Refining a minibinder against a DUF5615 domain, swap by swap

The target is a DUF5615 domain-containing protein from a Candidatus Dormibacteraeota bacterium, and the sequence used here may be just one domain of it.

Target sequence: MRVLIDEQLSPELARQLQRRGHDVLSVAEAGLRGRDDAAVLTWAAIQQRAVATNNIRDFRPLHAEYLSSGLTHHGIILIASTKFSLRLDALGKVVTALNQLLSSHPRLAGLLGREIFL

The starting design was a helical minibinder of 66 residues: QFEEERKEQEKRVDKFVEEAAKKKSKSFLKRGITALEAVLEDDKFFDDAEKEKYQKELEKLLKELQ

Predicted complex (target, then binder):
């Protein structure tokens, strides 16, 4: 499975998953800085990447819009800050959880069209 | 299996472009433009002739957005 790490999440999260052998990009690495959430999700859909984000408020409505418009994304991974620390010095739990999720979904379409909570 | 994936990818891209052309709202035009930009960056599925087709579609949607 391929992943794009949303801009609000630390780029270090992408680097740690890359060190573990996963195909993960940050928004910065993809050249998408400053793009709105709809653009990020559309780009990821065509690049066959799930989007990992803590912006649950904005991505859940986008998922609903995709379904109603007949559009398909390649997955949305929702990360609640109430469950996982996203501070740079405390990424260990979220890195471990994402590593486990990606390792259990090796196929490119592992979360195709799905919205899940980490 | 590659040809099946290519056809699914083509179908996905064309859906974004189709919705942009049908609805013509700023948000749908931008989504179609973004999808075409992503296709033009990808070397996996589409050759230069197919990318030239998508480049022309991109130019068309950019004019619609103006």
């Amino acid at each position: 499975m391929r992943v794009l790490i949303d801009e609000q999440l630390s780029p270090e999260l992408a680097r740690q998953l890359q060190r573990r052998g996963h195909d993960v990009l940050s928004v910065a690495e993809a050249g998408l800085r400053g793009r709105d959430d709809a653009a990020v999700l559309t780009w990821a859909a065509i690049q066959q990447r799930a989007v990992a984000t803590n912006n649950i408020r904005d991505f859940r409505p986008l998922h609903a819009e995709y379904l109603s418009s007949g559009l398909t994304h390649h997955g949305i991974i929702l990360i609640a800050s109430t469950k996982f620390s996203l501070r740079l010095d405390a990424l260990g739990k979220v890195v471990t959880a994402l590593n486990q999720l990606l390792s259990s979904h090796p196929r490119l379409a592992g979360l195709l069209g799905r919205e899940i909570f980490l | 299996q590659f040809e099946e994936e290519r056809k699914e990818q083509e179908k996905r891209v064309d859906k974004f472009v189709e919705e942009a052309a049908k609805k013509k709202s700023k948000s749908f035009l931008k989504r179609g433009i973004t999808a075409l930009e992503a296709v033009l960056e990808d070397d996996k599925f589409f050759d230069d002739a197919e990318k030239e087709k998508y480049q022309k579609e991109l130019e068309k949607l950019l004019k619609e957005l103006q």

The site lay along two helical stretches of the target and their neighbouring loops. One stretch carried T42, W43 and I46, and the other carried E65, Y66 and S69, followed by a loop containing G70 and L71. The binder faced this surface with its first and second helices.

All structures and outcomes here were computed, and none was tested by experiment. Each step made one or two swaps in the running best, always at binder positions, and compared the variant with it.

Step 1. With A35V and A38S, predicted affinity fell sharply. Both binder alanines had rested against target I46, and the one at position 38 had also touched target W43 and made a backbone hydrogen bond to target Q47. The variant could not be placed reliably. A branched valine may have crowded this close fit, or serine may have been too polar for it.

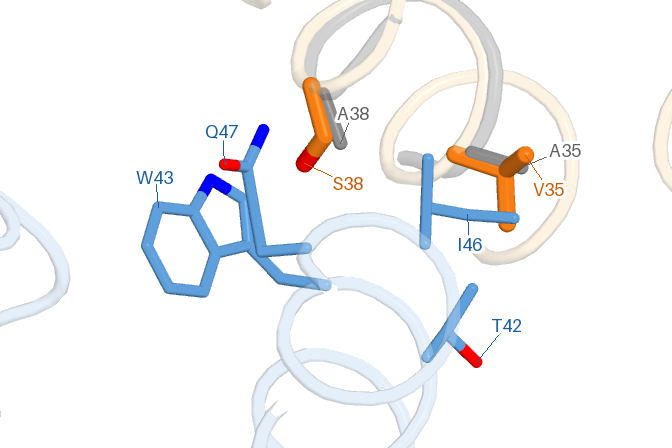
A35V and A38S laid onto the earlier pose near target T42, W43, I46 and Q47, with old side chains gray, new ones orange and target residues blue. In every panel, a dashed line is a polar contact in that particular model; the text goes by what most predictions agree on, which may be fewer bonds.

Step 2. F28H left predicted affinity essentially level, and the starting design stayed. The phenylalanine had leaned on target S69, whereas histidine found no lasting partner. New packing elsewhere, including binder K15 on target L71 and binder R31 on target T42, may have offset the loss.

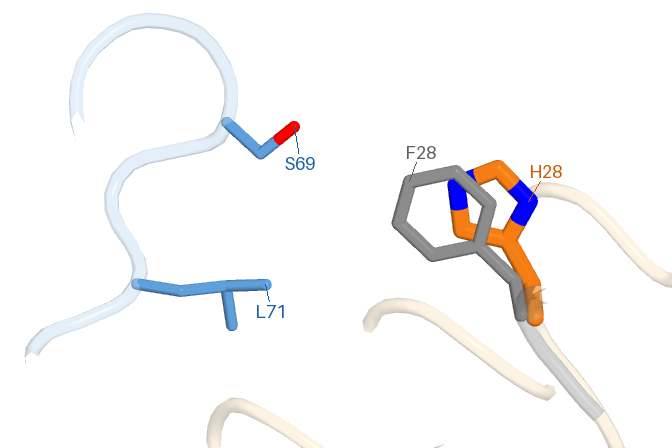
F28H beside target S69 and L71.

Step 3. The pair F16L and A35L underperformed badly in silico. Binder F16 had spanned a largely nonpolar patch formed by target T42, A45, I46, Y66 and L71, while binder A35 had sat against target I46. No dependable binding arrangement emerged. Leucine plausibly offered too little surface at the first position, too much bulk at the second, or both.

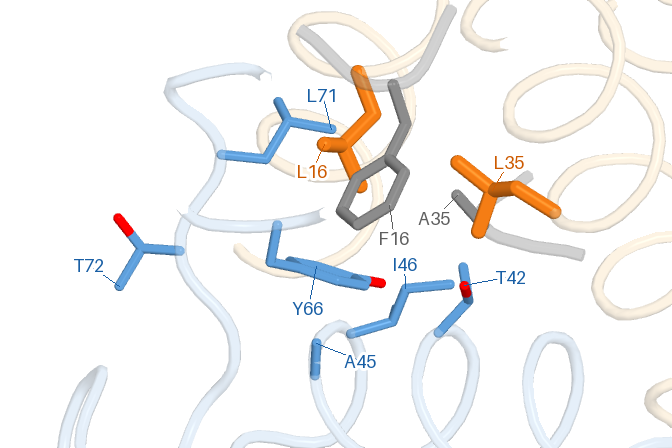
F16L and A35L with target T42, A45, I46, Y66, L71 and T72.

Step 4. After Q9M and F16D, the modelled interface deteriorated severely, leaving the binder's position uncertain. Methionine could not reproduce the side-chain hydrogen bond from binder Q9 to the backbone of target I46. Aspartate put a short, charged group where the ring had covered nonpolar surface. Burying an unpaired charge is costly, so F16D was the likelier cause, though it was not tested alone.

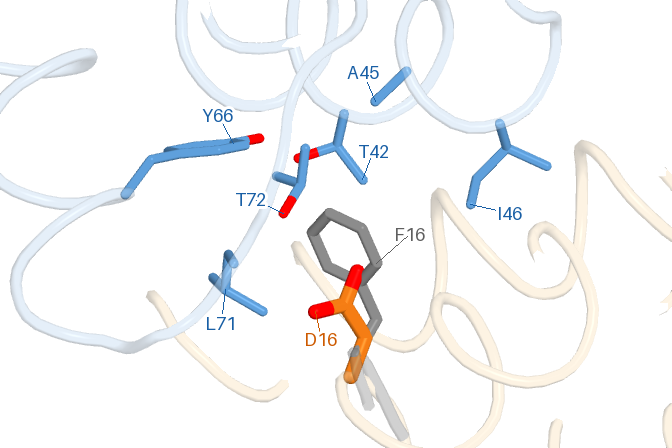
F16D laid onto the earlier pose, facing target T42, A45, I46, Y66, L71 and T72.

Step 5. R12K together with A38K brought a steep fall in predicted affinity. Binder R12 had packed against target I46, and binder A38 against target W43 and I46. The new complex was too uncertain to interpret. Lysine preserved the charge at position 12, but at 38 it probably demanded more room than the alanine had left.

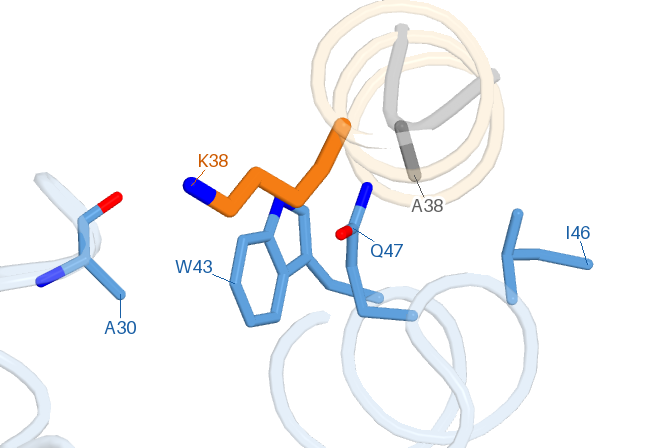
A38K laid onto the earlier pose near target A30, W43, I46 and Q47.

Step 6. The variant carrying Q9F and E19D underperformed in silico, and it had no trustworthy placement. Phenylalanine lacked the amide that had bonded to the backbone of target I46, and aspartate was a carbon shorter than the glutamate that had reached target L71. Either an awkward ring or the reduced reach could have been responsible.

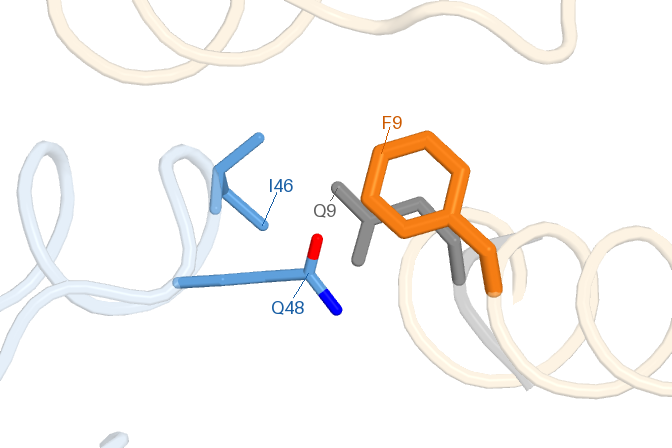
Q9F laid onto the earlier pose beside target I46 and Q48.

Step 7. E19Q raised predicted affinity and became the running best. Glutamine kept the glutamate's packing on target L71 and added a hydrogen bond to the backbone of target S69. The two side chains have similar reach, but only the amide can donate a hydrogen bond to a backbone carbonyl, which likely explained the gain.

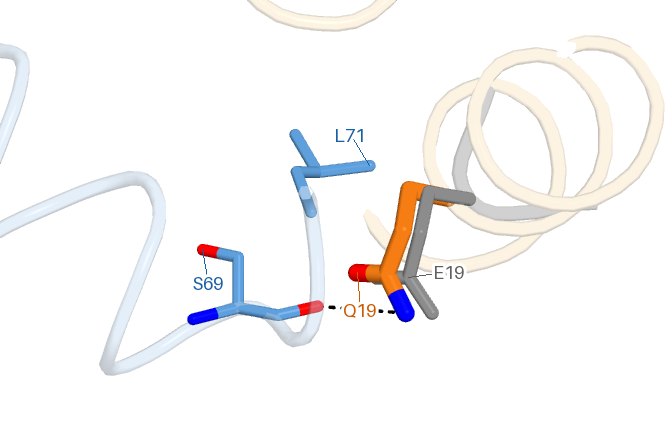
E19Q with target S69 and L71.

Step 8. The modelled interface deteriorated with E37D and D42Q. The shorter aspartate lost the salt bridge that binder E37 had made with target R35, and the binder's loop position 42 went from grazing target Q47 to grazing target A30 and G31. The whole binder shifted, taking its V13 off target I46 and bringing its R12 near the like-charged target R2. The lost bridge may have helped hold it in place.

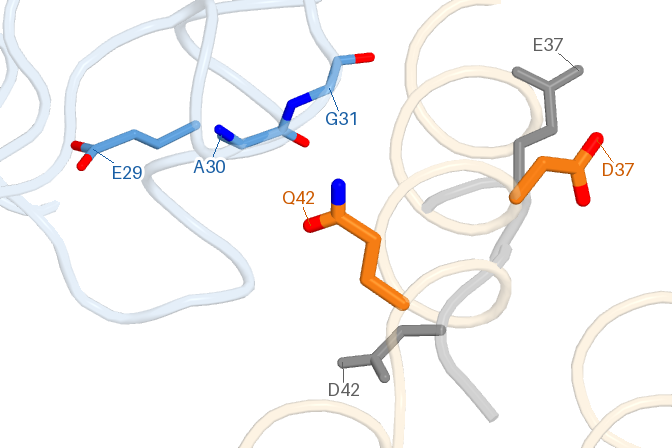
E37D and D42Q, with the old binder laid onto the new pose, near target E29, A30 and G31.

Step 9. A variant with S27R and V39A outperformed the running best in silico, and both swaps were carried forward. Serine had made no persistent contact, but the long, positive arginine reached target E65 and formed a salt bridge. Binder position 39 only brushed target I46 before and after, while binder Q9 gained packing on target Q48. The added charge pair was the most plausible source of the gain.

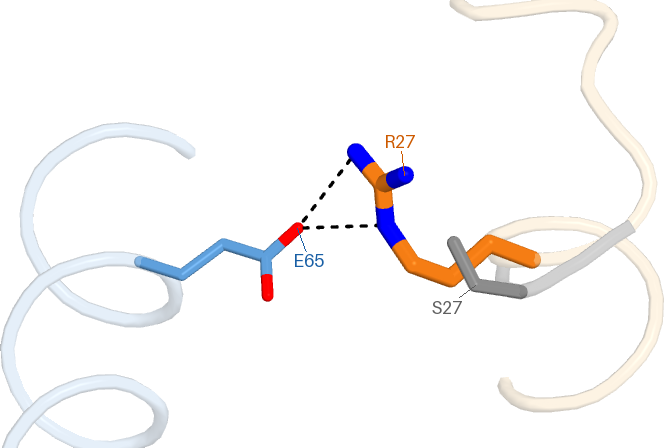
S27R and target E65.

Step 10. Predicted affinity fell a long way with Q9K and F16A. Lysine replaced a glutamine that had engaged target I46 and Q48, and alanine left only a methyl group where the ring had reached from target T42 to L71. The binder could no longer be placed with confidence, consistent with an emptied space in the middle of the interface.

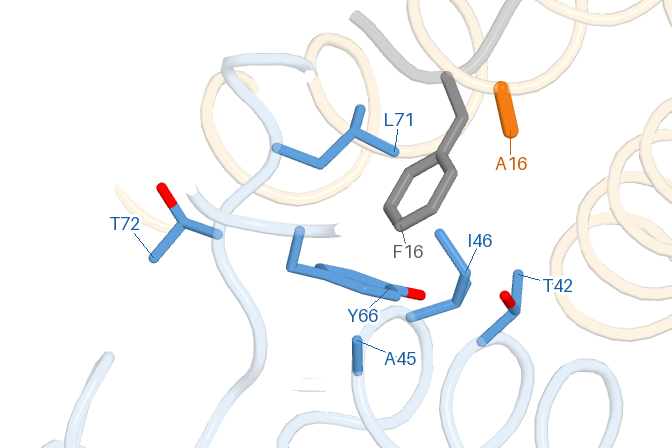
F16A opposite target T42, A45, I46, Y66, L71 and T72.

Step 11. E41M, made alone, lowered predicted affinity. The glutamate had hydrogen-bonded to target W43, whose indole NH is a natural partner for a carboxylate. Methionine merely skimmed target W43 and Q47. A greasy side chain next to a tryptophan was evidently no substitute for that polar contact.

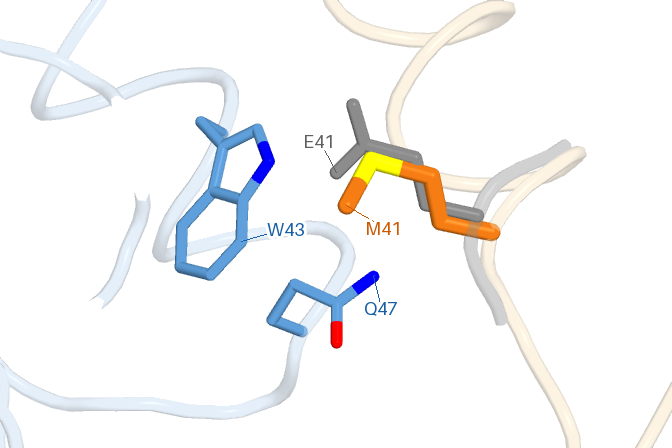
E41M near target W43 and Q47.

Step 12. E5N and K15P made no appreciable difference in silico and were not kept. Binder position 5 lost a faint touch on target L108, and proline only grazed target G70, on which the lysine had packed. Binder R12 took over from Q9 in bonding to the backbone of target I46. Proline usually strains a helix, and the contacts did not explain why it was tolerated here.

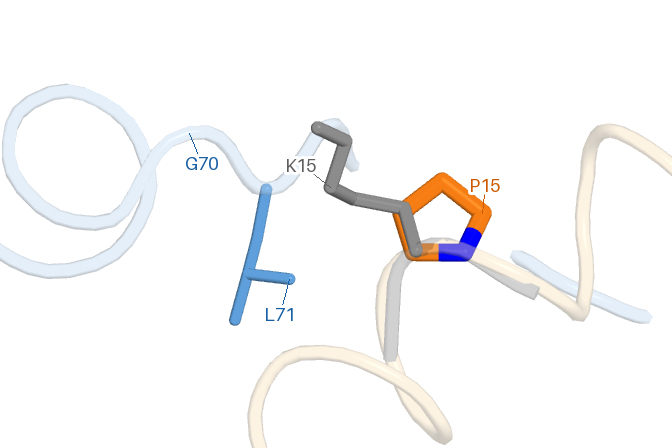
K15P beside target G70 and L71.

Step 13. Combining F16A with D42T made the modelled interface deteriorate drastically. The alanine held none of the ring's contacts, while threonine brushed target Q47 just as the aspartate had. The binder moved, its Q19 lost the bond to target S69, and new contacts with target L71 and T72 did not make up for it. Since F16A was shared with step 10, the missing ring was the leading suspect.

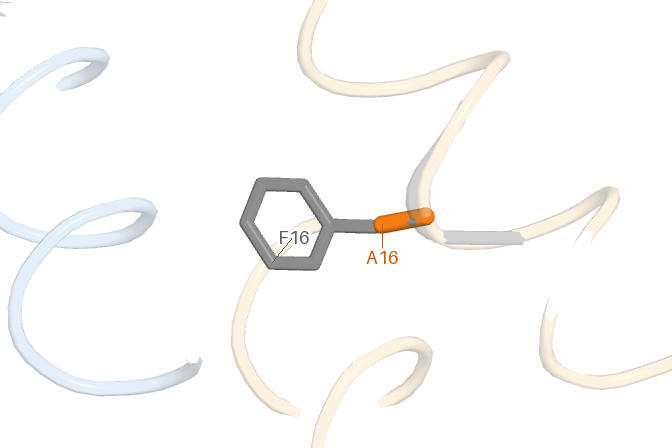
F16A, with the old binder laid onto the new pose and no target residue close enough to be drawn.

Step 14. With F16Y and F28Y, predicted affinity held roughly steady, so the running best stood. Tyrosine at 16 retained most of the ring's packing, gave up target A45 and added a hydrogen bond to the backbone of target T72. Tyrosine at 28 stayed on target S69 but lost target L71. Keeping the rings apparently preserved the fit, with no net reward for the hydroxyls.

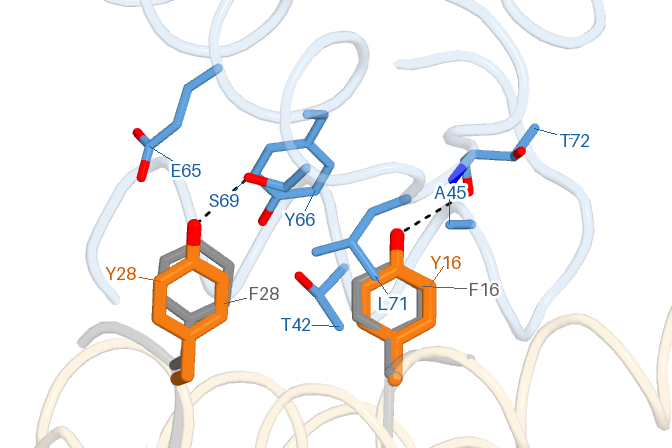
F16Y and F28Y among target T42, A45, E65, Y66, S69, L71 and T72.

Step 15. The modelled interface improved with K7A and R31L, and both were retained. Binder position 7 had no stable contact in either form. Leucine at 31 gave up the arginine's salt bridge to target E65 and its packing on target Y66, and settled against target A38. Binder R27 kept its own bridge to target E65 and now packed on it too, so the second arginine may have been dispensable. Alanine might also have steadied the first helix.

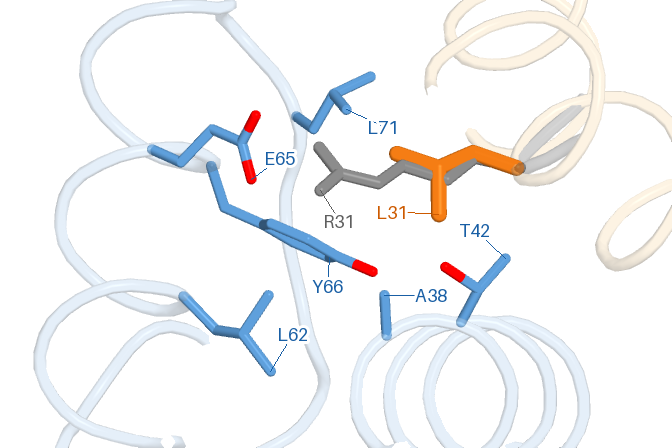
R31L with target A38, T42, L62, E65, Y66 and L71.

Step 16. K11R plus R27H outperformed in silico, giving a new running best. Histidine still packed on target E65, with a hydrogen bond in place of the salt bridge. Binder position 11 made no regular contact before or after, while binder K15 gained packing on target L71. These small differences did not clearly account for the improvement.

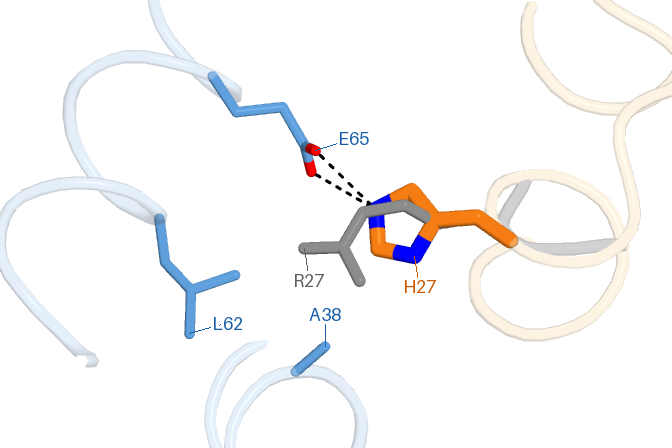
R27H near target A38, L62 and E65.

Step 17. Predicted affinity rose with Q9L and H27R, which both passed into the running best. Leucine traded the glutamine's backbone hydrogen bond for packing on target I46 and kept touching target Q48. Arginine restored the salt bridge to target E65. Binder R12 also gained a bond to the backbone of target A45 and packing on target A45 and T72, although binder F45 left target Q48. Better nonpolar cover of target I46 may have helped, but neither swap was isolated.

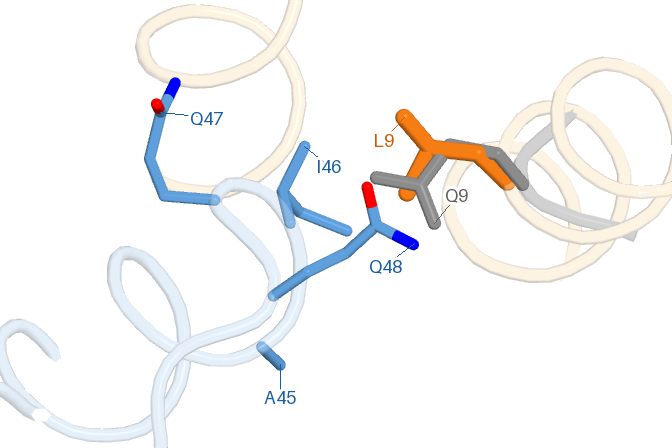
Q9L beside target A45, I46, Q47 and Q48.

Step 18. A35S and E37R underperformed by a wide margin in silico, and no credible complex was modelled. Serine put a hydroxyl where the alanine had met the nonpolar target I46. Arginine replaced the glutamate paired with target R35, presumably turning attraction into repulsion. Either could have unseated the second helix.

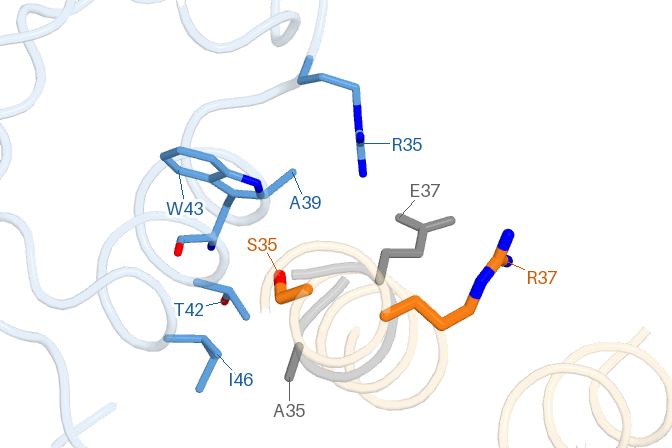
A35S and E37R laid onto the earlier pose near target R35, A39, T42, W43 and I46.

Step 19. Under K23R the modelled interface neither improved nor deteriorated noticeably, and the swap was dropped. Lysine had made no consistent contact, and arginine only just reached target S68 and S69, probably too lightly to matter.

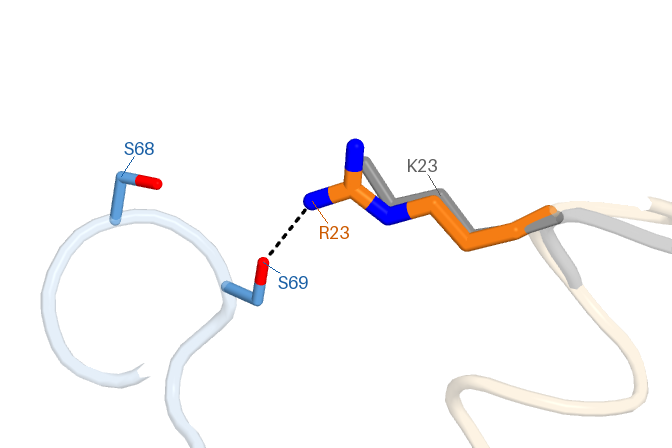
K23R near target S68 and S69.

The best design overall came from step 17. It carried K7A, Q9L, K11R, E19Q, S27R, R31L and V39A, had a confidently modelled interface and far outperformed the starting design in silico.

Final sequence: QFEEERAELERRVDKFVEQAAKKKSKRFLKLGITALEAALEDDKFFDDAEKEKYQKELEKLLKELQ

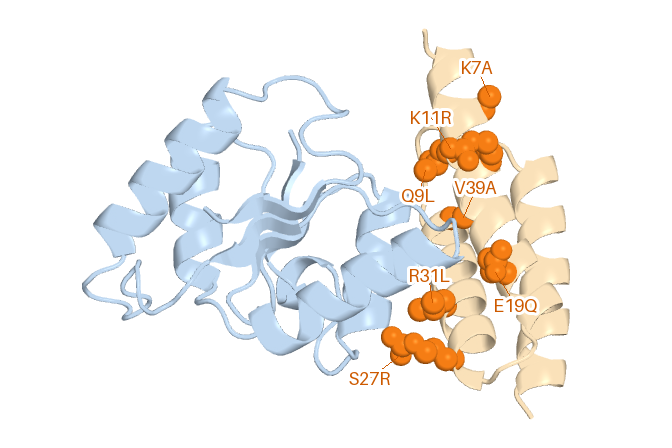
The whole final complex, with the target pale blue, the binder pale orange and side chains that differ from the start shown as orange spheres.

For this target, the predictions favored a nonpolar centre with well-matched polar partners around it. Binder position 16 needed an aromatic ring, phenylalanine or tyrosine, over target T42, I46, Y66 and L71. Target I46 was further covered by binder L9, R12, V13, A35 and A38, with binder T34 against target T42 and W43 and binder L31 against target A38. At the edges, the models favored glutamine at 19 for the backbone of target S69, arginine or histidine at 27 for target E65, glutamate at 37 for target R35 and glutamate at 41 for target W43. Binder positions 15, 23 and 28 appeared more forgiving.

The predictions argued against losing the ring at 16, putting larger or polar residues in place of the binder's alanines at 35 and 38, shortening or reversing the charge at 37, and exchanging the glutamate at 41 for methionine. Only the last warning came from a lone swap, so the others remained inferences from paired changes.